# An antibody against the fructose EIIB domain, change by change

Let us begin with the surface that the antibody covered: a stretch of helices, a strand and the neighbouring loops, with hydrophobic side chains lying among charged and polar ones. It belonged to the PTS EIIB type-2 domain of the fructose-specific EIIB'BC component of the Escherichia coli PTS system.

Our target had this sequence: MKTLLIIDANLGQARAYMAKTLLGAAARKAKLEIIDNPNDAEMAIVLGDSIPNDSALNGKNVWLGDISRAVAHPELFLSEAKGHA

The binder, an antibody Fv, started as: VH: QVQLQQSGPRLVRPSQTLSLTCAISGDSITRAFVWWSWIRQSPSRGLEWLGRTSVYGGVNNEYAVSVKSRITVNPDTSRNQFTLQLNSVTPEDTALYYCARTTSYSLTHLFRYWGQGTLVTVSS VL: QSALTQPASVSGSPGQSITISCTGTSSDTLEDAFVTWYQQHPDKAPKVLLYYDDRRSSGVSSRFSGSKSGNTASLTISGLQAEDQADYHCSSDSSDEAAVFGGGTKLTVL

This is the structural model for those sequences.
Amino acid sequence: MKTLLIIDANLGQARAYMAKTLLGAAARKAKLEIIDNPNDAEMAIVLGDSIPNDSALNGKNVWLGDISRAVAHPELFLSEAKGHA
Amino acid sequence: QVQLQQSGPRLVRPSQTLSLTCAISGDSITRAFVWWSWIRQSPSRGLEWLGRTSVYGGVNNEYAVSVKSRITVNPDTSRNQFTLQLNSVTPEDTALYYCARTTSYSLTHLFRYWGQGTLVTVSS
Amino acid sequence: QSALTQPASVSGSPGQSITISCTGTSSDTLEDAFVTWYQQHPDKAPKVLLYYDDRRSSGVSSRFSGSKSGNTASLTISGLQAEDQADYHCSSDSSDEAAVFGGGTKLTVL
Repeated sequence: MKTLLIIDANLGQARAYMAKTLLGAAARKAKLEIIDNPNDAEMAIVLGDSIPNDSALNGKNVWLGDISRAVAHPELFLSEAKGHA
Repeated sequence: QVQLQQSGPRLVRPSQTLSLTCAISGDSITRAFVWWSWIRQSPSRGLEWLGRTSVYGGVNNEYAVSVKSRITVNPDTSRNQFTLQLNSVTPEDTALYYCARTTSYSLTHLFRYWGQGTLVTVSS
Repeated sequence: QSALTQPASVSGSPGQSITISCTGTSSDTLEDAFVTWYQQHPDKAPKVLLYYDDRRSSGVSSRFSGSKSGNTASLTISGLQAEDQADYHCSSDSSDEAAVFGGGTKLTVL
């Protein structure tokens, strides 16, 4: 499943770095394709406080993910995200 | 098409402030999930990321440690542009300066859109 | 001082294959990060060739390929052509979310 992983600017640098590193590695294991083109994505995971109104999210299944779960249990988090779709 | 057009003076004296502007067309500075960056390039240090700003949902700025004490990146939503200010410059700040755009839906800094570059010389 | 190490120059003849290396440090390791490769022709801004270690950007020839093993990433150009003569930069992220670059590699096509 082609997925946008969006890290909110307000998340902070340390948590953003950890999320990118841990979820990047776990996505390969989960066979989840993280992409950078919104036109190709079916799903979006937003790591932040809220889901913004933006055209990059149009027509997608959008999930507001919990950053603490993502960092603590990255493989489980991505498994839950796939089930959300 | 997204285009980034740079402007600003090409000669700056030591101890002065370097100021550059990046005007955006084909996109909005307020677009969600977008970061607006400044990068410079010199023969001795190669490409060097300086900092970035995001405007959507409030202004967020991030700066490289090497310039953090001297840099400001300012968005201007009314003019659809952003500026670089680098204070207290020395000849070591002589470089080709670029503005660039990235997104927050990339797992890494991914600079797909660049301005044309501005060569700034810092000399007496 | 570049955070990532690249050879200063490489050369090859048309039709050959060449490889450009990019090595991280202990503080800016490539093992757990993603590597981007840029091509830069004279007087032009860099252009993304590869991202996420080995994924080609849209419109980039399959002659360009990437790999990463441990703390070293590699860009391989097969079937070398004259227009491949350019500077090549690797990039990744530091632990504090800054972008970091290699020193760049000048490729000469003989």

Every structure here was computed, and every effect on binding was estimated from those models rather than measured. Binder residues carry HC or LC, for heavy or light chain, and are numbered sequentially along each; the others are the target's. Each variant was built on the best design so far and compared with it, and only improvements were carried forward.

## 1. LC Y52M

LC Y52, in CDR-L2, only grazed target I34, I35 and D36. As a result of its change to methionine, predicted affinity decreased. The complex could not be modelled reliably, so no new contacts explained the loss. Perhaps the ring had helped support the surrounding loops.

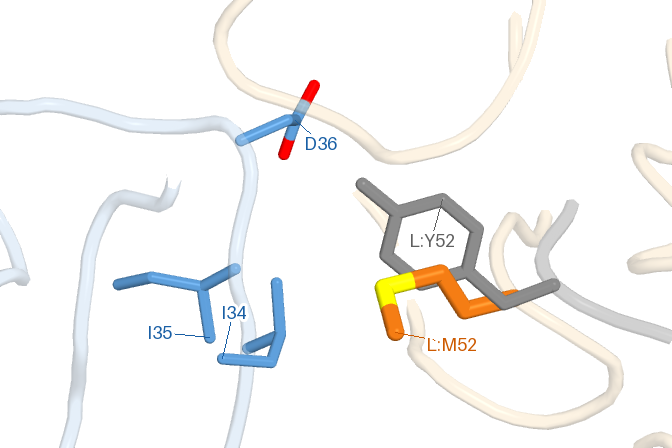
LC Y52M beside target I34, I35 and D36, with the old side chain gray, the new one orange and target residues blue. Here and below, any dashes link polar atoms that lie close in one sampled model; only those that persist from model to model count as bonds in the text.

## 2. LC E97W

In CDR-L3, LC E97 lay against target Q13, A16, Y17 and K20, hydrogen-bonding to the Y17 backbone and forming a salt bridge with K20. In the modelled complex, the tryptophan variant was affinity-neutral. Its ring rested on Y17 and K20, and that packing, with new hydrogen bonds elsewhere, may have offset the lost charge pair.

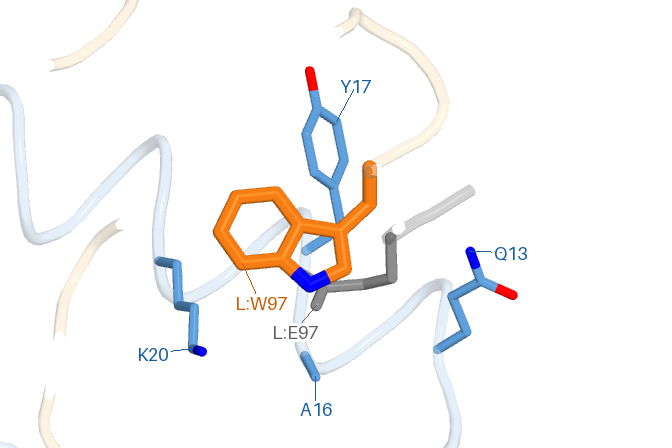
LC E97W with target Q13, A16, Y17 and K20.

## 3. LC Y105R

HC Y105, in CDR-H3, nestled among target L4, I6, D36, P38 and A56. The binder carrying arginine here was predicted to fall far short of the best design so far. No dependable pose emerged. This largely hydrophobic patch probably suited an aromatic ring much better than a charge that is costly to bury.

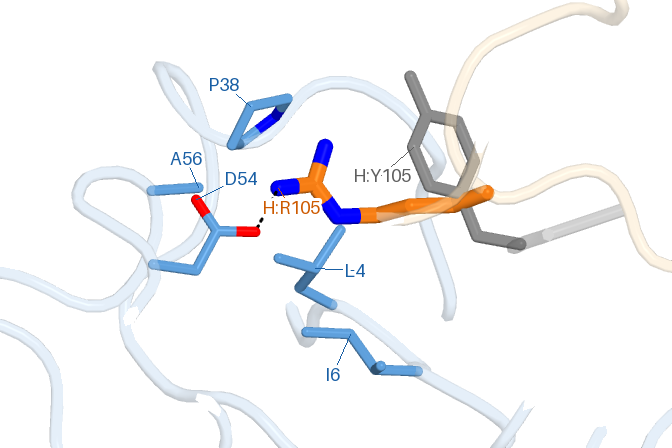
HC Y105R with target L4, I6, P38, D54 and A56, the earlier binder superimposed.

## 4. LC S95R and LC E97R

Two arginines entered CDR-L3, where LC S95 had touched target Y17 and LC E97 had paired with K20. Their predicted effect on binding was negative, and the binder's placement became uncertain. Repulsion from K20 was a plausible cause, although this variant could not separate the two changes.

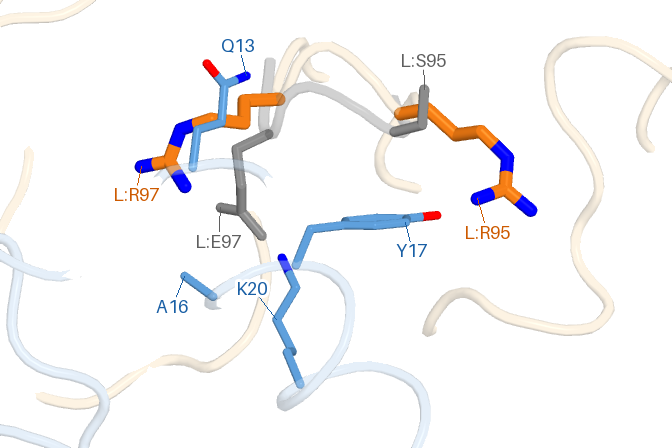
LC S95R and LC E97R with target Q13, A16, Y17 and K20.

## 5. HC S54A and HC G57R

Over in CDR-H2, HC S54 just brushed target A9, and HC G57 did the same at N10. With the changes to alanine and arginine, computed affinity increased, and both were kept. HC A54 stayed marginal, while HC R57 hydrogen-bonded to target S50. That longer reach may have helped, but neither change was tested alone.

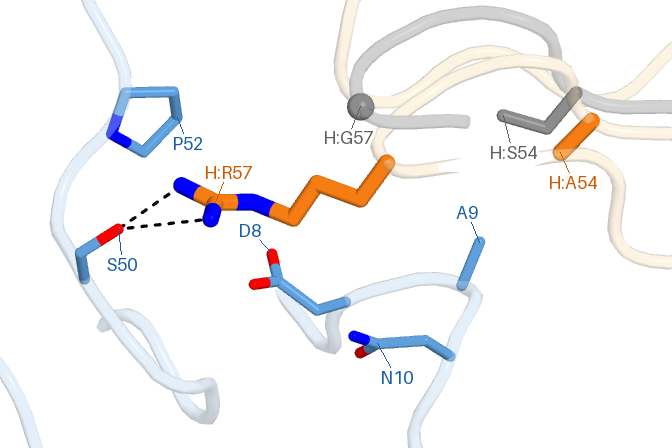
HC S54A and HC G57R with target D8, A9, N10, S50 and P52.

## 6. HC R57Q and HC L107H

HC R57 held that bond to target S50, while HC L107 in CDR-H3 leaned on L5 and I34. The variant with glutamine and histidine was strongly affinity-reducing in the prediction, and gave no trustworthy pose. A polar ring on a hydrophobic patch, the loss of the arginine, or both could have been responsible.

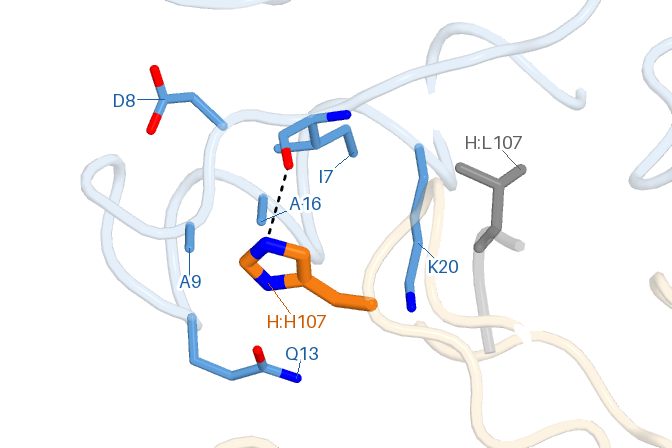
HC L107H with target I7, D8, A9, Q13, A16 and K20, the earlier binder superimposed.

## 7. LC R55Q

LC R55, in CDR-L2, formed a salt bridge with target E33 and a hydrogen bond to the I34 backbone. The binder carrying glutamine matched the best design so far in predicted binding. LC Q55 found no lasting partner, but new hydrogen bonds, from HC R57 to N10 and from LC Y51 to D36, may have compensated.

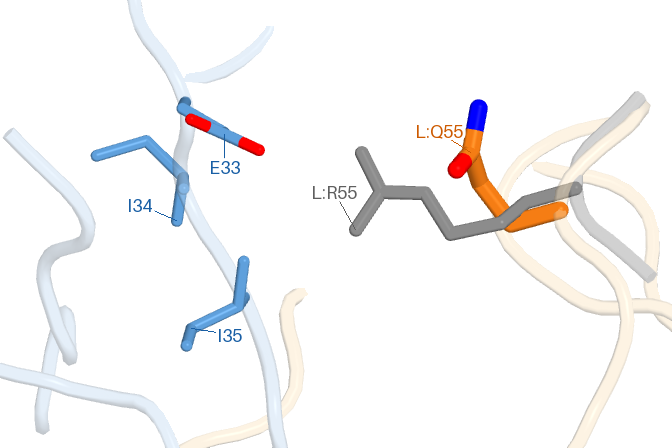
LC R55Q with target E33, I34 and I35.

## 8. LC S95R

Now LC S95, resting on target Y17, became arginine on its own. The computed effect on binding was positive, and the change was kept. LC R95 lay against both A14 and Y17, probably covering more of the helix, while HC R52 and HC E62 gained hydrogen bonds to Q13. This pointed to LC E97R as the trouble in variant 4, though the backgrounds differed.

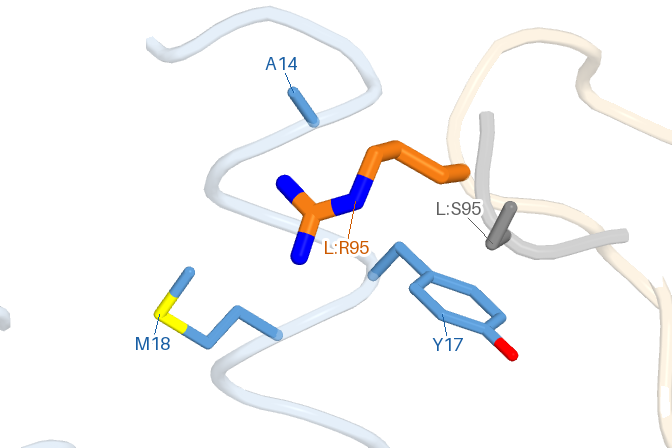
LC S95R with target A14, Y17 and M18.

## 9. HC F33Y and LC E97S

HC F33, in CDR-H1, sat among target I6, P52, D54 and L57, and LC E97 now made a backbone hydrogen bond to Q13. With tyrosine and serine in their places, predicted affinity decreased. The binder shifted: HC Y33 met D8 instead, and LC S97 hydrogen-bonded to Q13. The added hydroxyl may have fitted the mostly nonpolar site poorly, but its effect was not isolated.

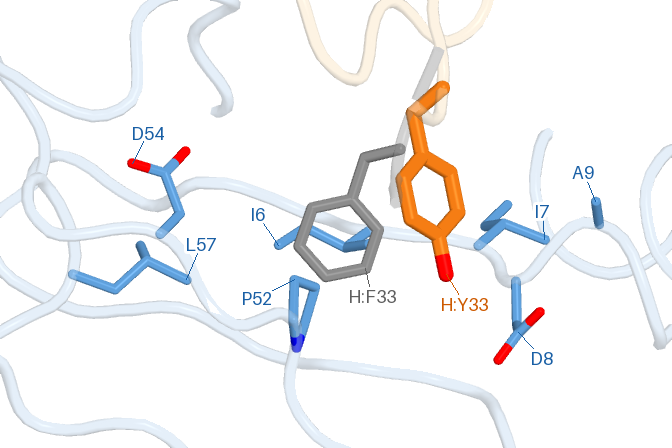
HC F33Y with target I6, I7, D8, A9, P52, D54 and L57.

## 10. LC Y52W

LC Y52 was skimming target R28, I34, I35 and D36. In the modelled complex, the tryptophan variant was affinity-neutral. The larger ring settled against G24 and I34, while HC L107 lost touch with G24. Set beside the methionine result, this suggested a preference for an aromatic ring, with no reward for extra size.

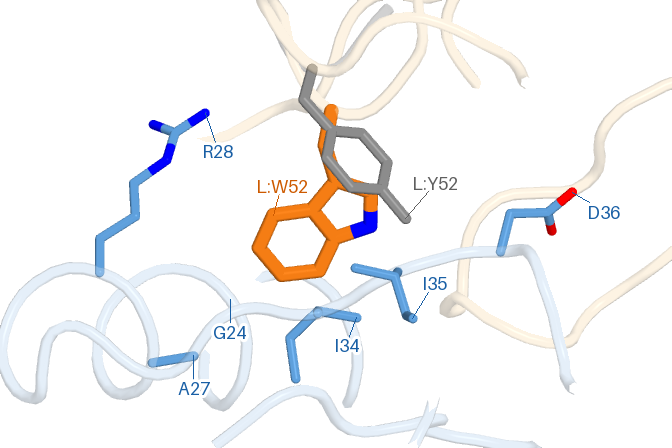
LC Y52W with target G24, A27, R28, I34, I35 and D36.

## 11. HC S106Q

HC S106, in CDR-H3, had only glancing contact with target L5, K20 and D36. The binder carrying glutamine underperformed the best design so far in predicted binding. HC Q106 engaged no more closely, and its neighbours let go: HC Y105 of I6 and A56, and HC L107 of G24. The extra bulk probably disturbed the seating of the loop.

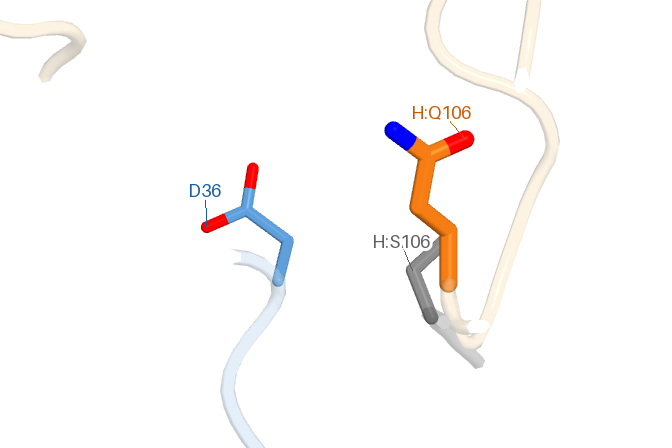
HC S106Q with target D36.

## 12. LC E97D

LC E97, bonded through its backbone to target Q13, was shortened to aspartate. The predicted effect on binding was neutral. LC D97 touched Q13 and Y17 and formed a salt bridge with K20, but HC R52 and HC E62 lost their hydrogen bonds to Q13. It looked like an even trade.

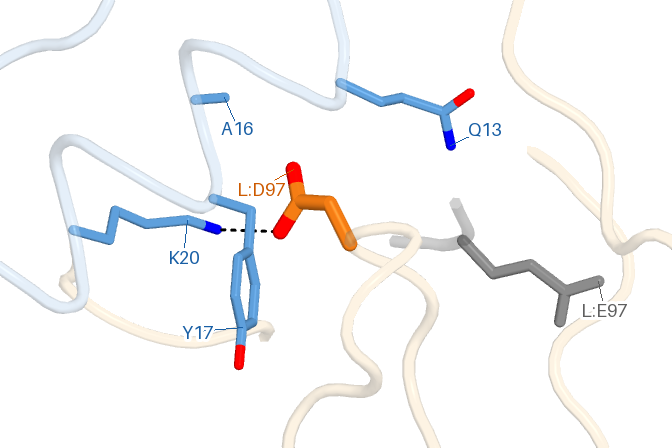
LC E97D with target Q13, A16, Y17 and K20.

## 13. HC H109D and LC S94T

HC H109, in CDR-H3, scarcely reached target Q13 and K20, while LC S94, in CDR-L3, made a backbone hydrogen bond to Q13. As a result of the changes to aspartate and threonine, modelled affinity increased, and both were retained. The contacts did not explain why: LC T94 kept the same bond, and HC D109 only grazed K20. Attraction to that lysine was one possibility.

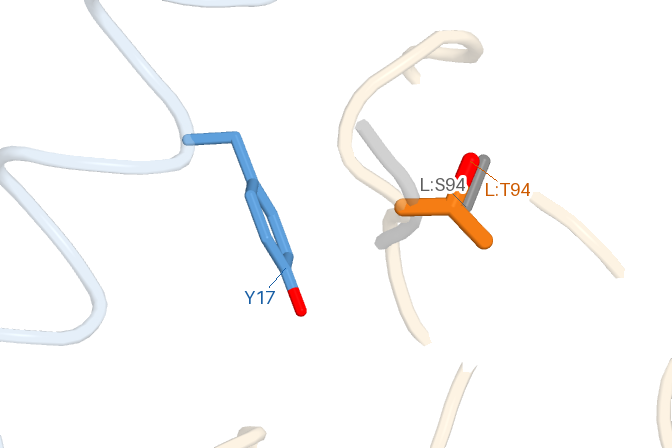
LC S94T with target Y17.

## 14. HC T108S

Next door in CDR-H3, HC T108 lightly touched target K20. The serine variant was affinity-enhancing in the prediction and was carried forward. HC S108 itself remained peripheral, but HC D109 now formed a salt bridge with K20, and HC A32 met D54. Removing a methyl group may have let the loop bring its aspartate into position.

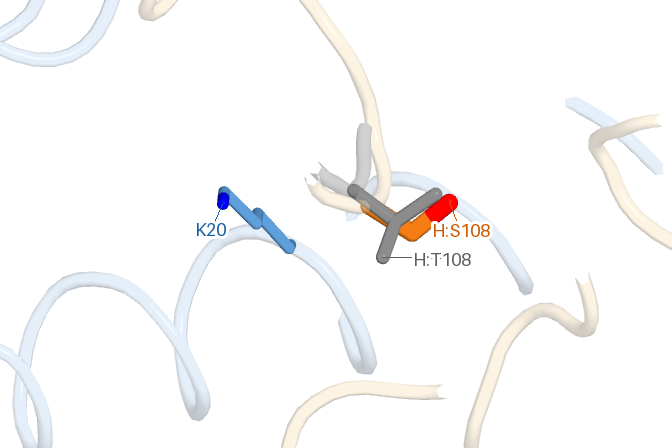
HC T108S with target K20.

## 15. HC R31S and LC D93T

HC R31, in CDR-H1, paired with target D54; LC D93, in CDR-L3, paired with K20 and touched Y17. The binder carrying serine and threonine was predicted to equal the best design so far. Both salt bridges went, and HC S31 had no stable partner. LC T93 kept Y17 and added a hydrogen bond to Q13, perhaps making up some of the difference.

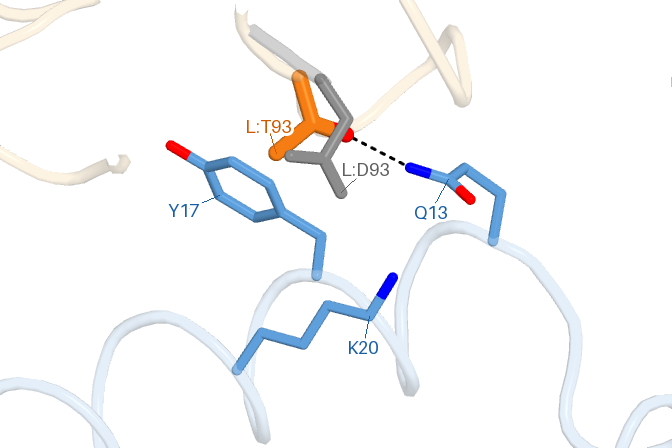
LC D93T with target Q13, Y17 and K20.

## 16. HC R112H and LC D93E

HC R112, in CDR-H3, formed a salt bridge with target D36, while LC D93 engaged Y17 and K20. The computed effect of substituting histidine and glutamate was neutral. HC H112 hardly reached D36, whereas LC E93 kept both partners and bonded to Q13. New backbone hydrogen bonds from HC Y105 and HC S106 to target L5 may also have balanced the loss.

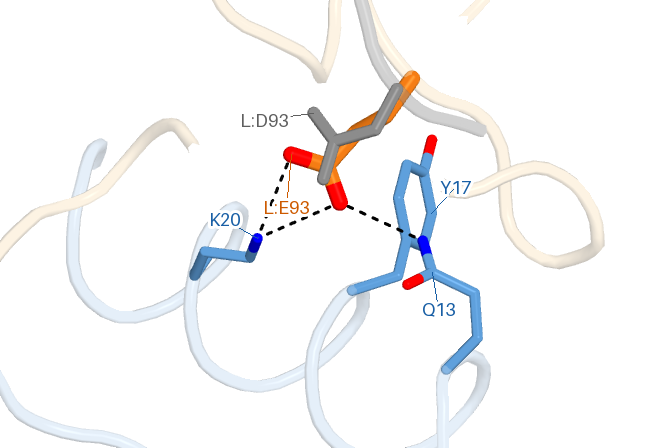
LC D93E with target Q13, Y17 and K20.

## 17. LC R95I

LC R95 lay across target A14 and Y17. After its change to isoleucine, predicted affinity held. LC I95 covered the same residues, suggesting that packing mattered more here than the positive charge.

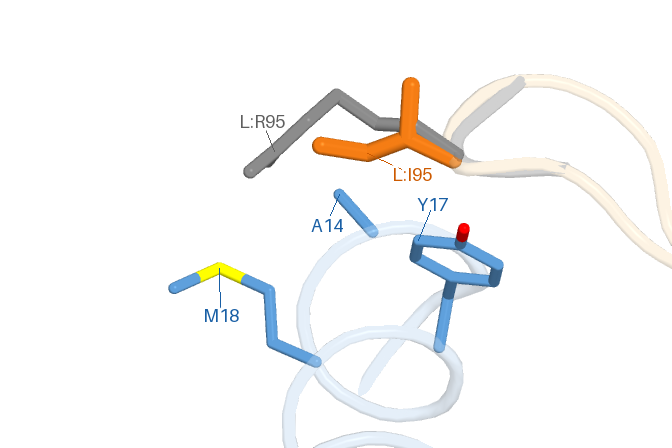
LC R95I with target A14, Y17 and M18.

## 18. HC N60K and LC A33G

HC N60, in CDR-H2, rested on target A9 and N10, and LC A33, in CDR-L1, brushed Y17 and T21. The variant with lysine and glycine was affinity-neutral in the model. HC K60 kept only N10, LC G33 stayed marginal, and HC F33 exchanged some partners. Neither original side chain appeared essential.

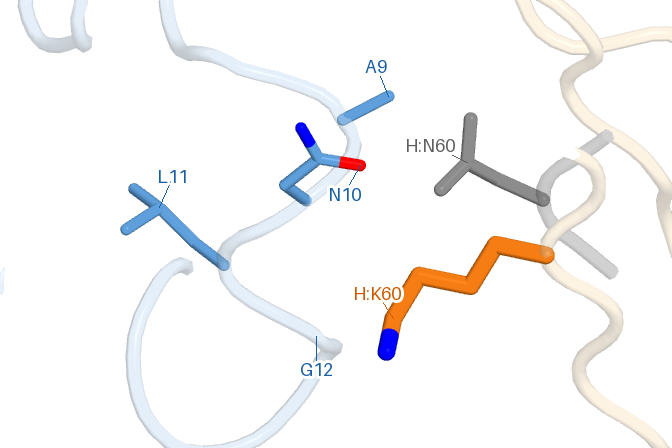
HC N60K with target A9, N10, L11 and G12.

## 19. LC R95E

LC R95, still against target A14 and Y17, had its charge reversed. The binder carrying glutamate matched the best design so far in predicted binding, and LC E95 touched the same pair. Positive, neutral and negative side chains had now all served, so the advantage over serine probably came from size.

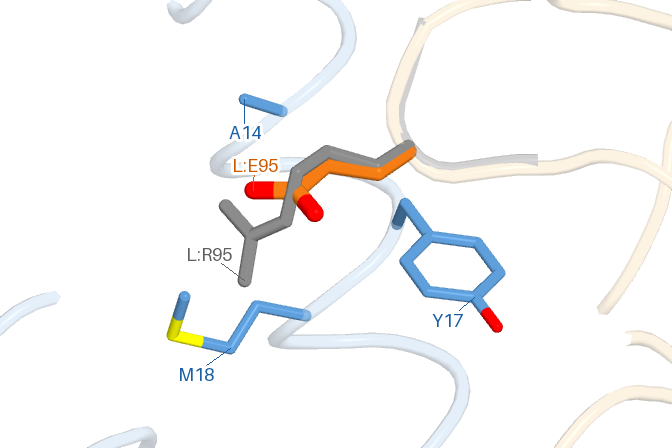
LC R95E with target A14, Y17 and M18.

## What this target wanted

The best design overall was variant 14, predicted to bind far better than the start. It carried HC S54A, HC G57R, HC T108S, HC H109D, LC S94T and LC S95R, and its interface was modelled with confidence.

Its sequence was: VH: QVQLQQSGPRLVRPSQTLSLTCAISGDSITRAFVWWSWIRQSPSRGLEWLGRTAVYRGVNNEYAVSVKSRITVNPDTSRNQFTLQLNSVTPEDTALYYCARTTSYSLSDLFRYWGQGTLVTVSS VL: QSALTQPASVSGSPGQSITISCTGTSSDTLEDAFVTWYQQHPDKAPKVLLYYDDRRSSGVSSRFSGSKSGNTASLTISGLQAEDQADYHCSSDTRDEAAVFGGGTKLTVL

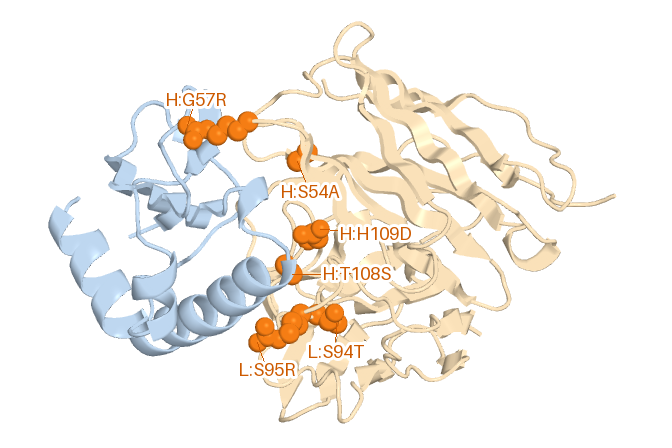
The whole final complex, with the target pale blue, the binder pale orange and side chains that differ from the start as orange spheres.

So what should we take away? The predictions favored hydrophobic anchors: an aromatic ring at HC 105 against target L4, I6 and P38 and, judging from paired changes only, phenylalanine at HC 33 and leucine at HC 107. They favored small residues at HC 106 and HC 108, in a loop that also bonded backbone to backbone with target I7. Around that core, they favored a side chain at LC 95 large enough to cover A14 and Y17, and an aromatic ring at LC 52. An acid at HC 109 facing K20 and an arginine at HC 57 reaching S50 each belonged to a favored pair of changes.

Several other salt bridges could be traded away without predicted cost. The models argued instead against charge at HC 105 and bulk at HC 106 and, more tentatively, against added polarity at the other anchors or an arginine at LC 97 beside target K20.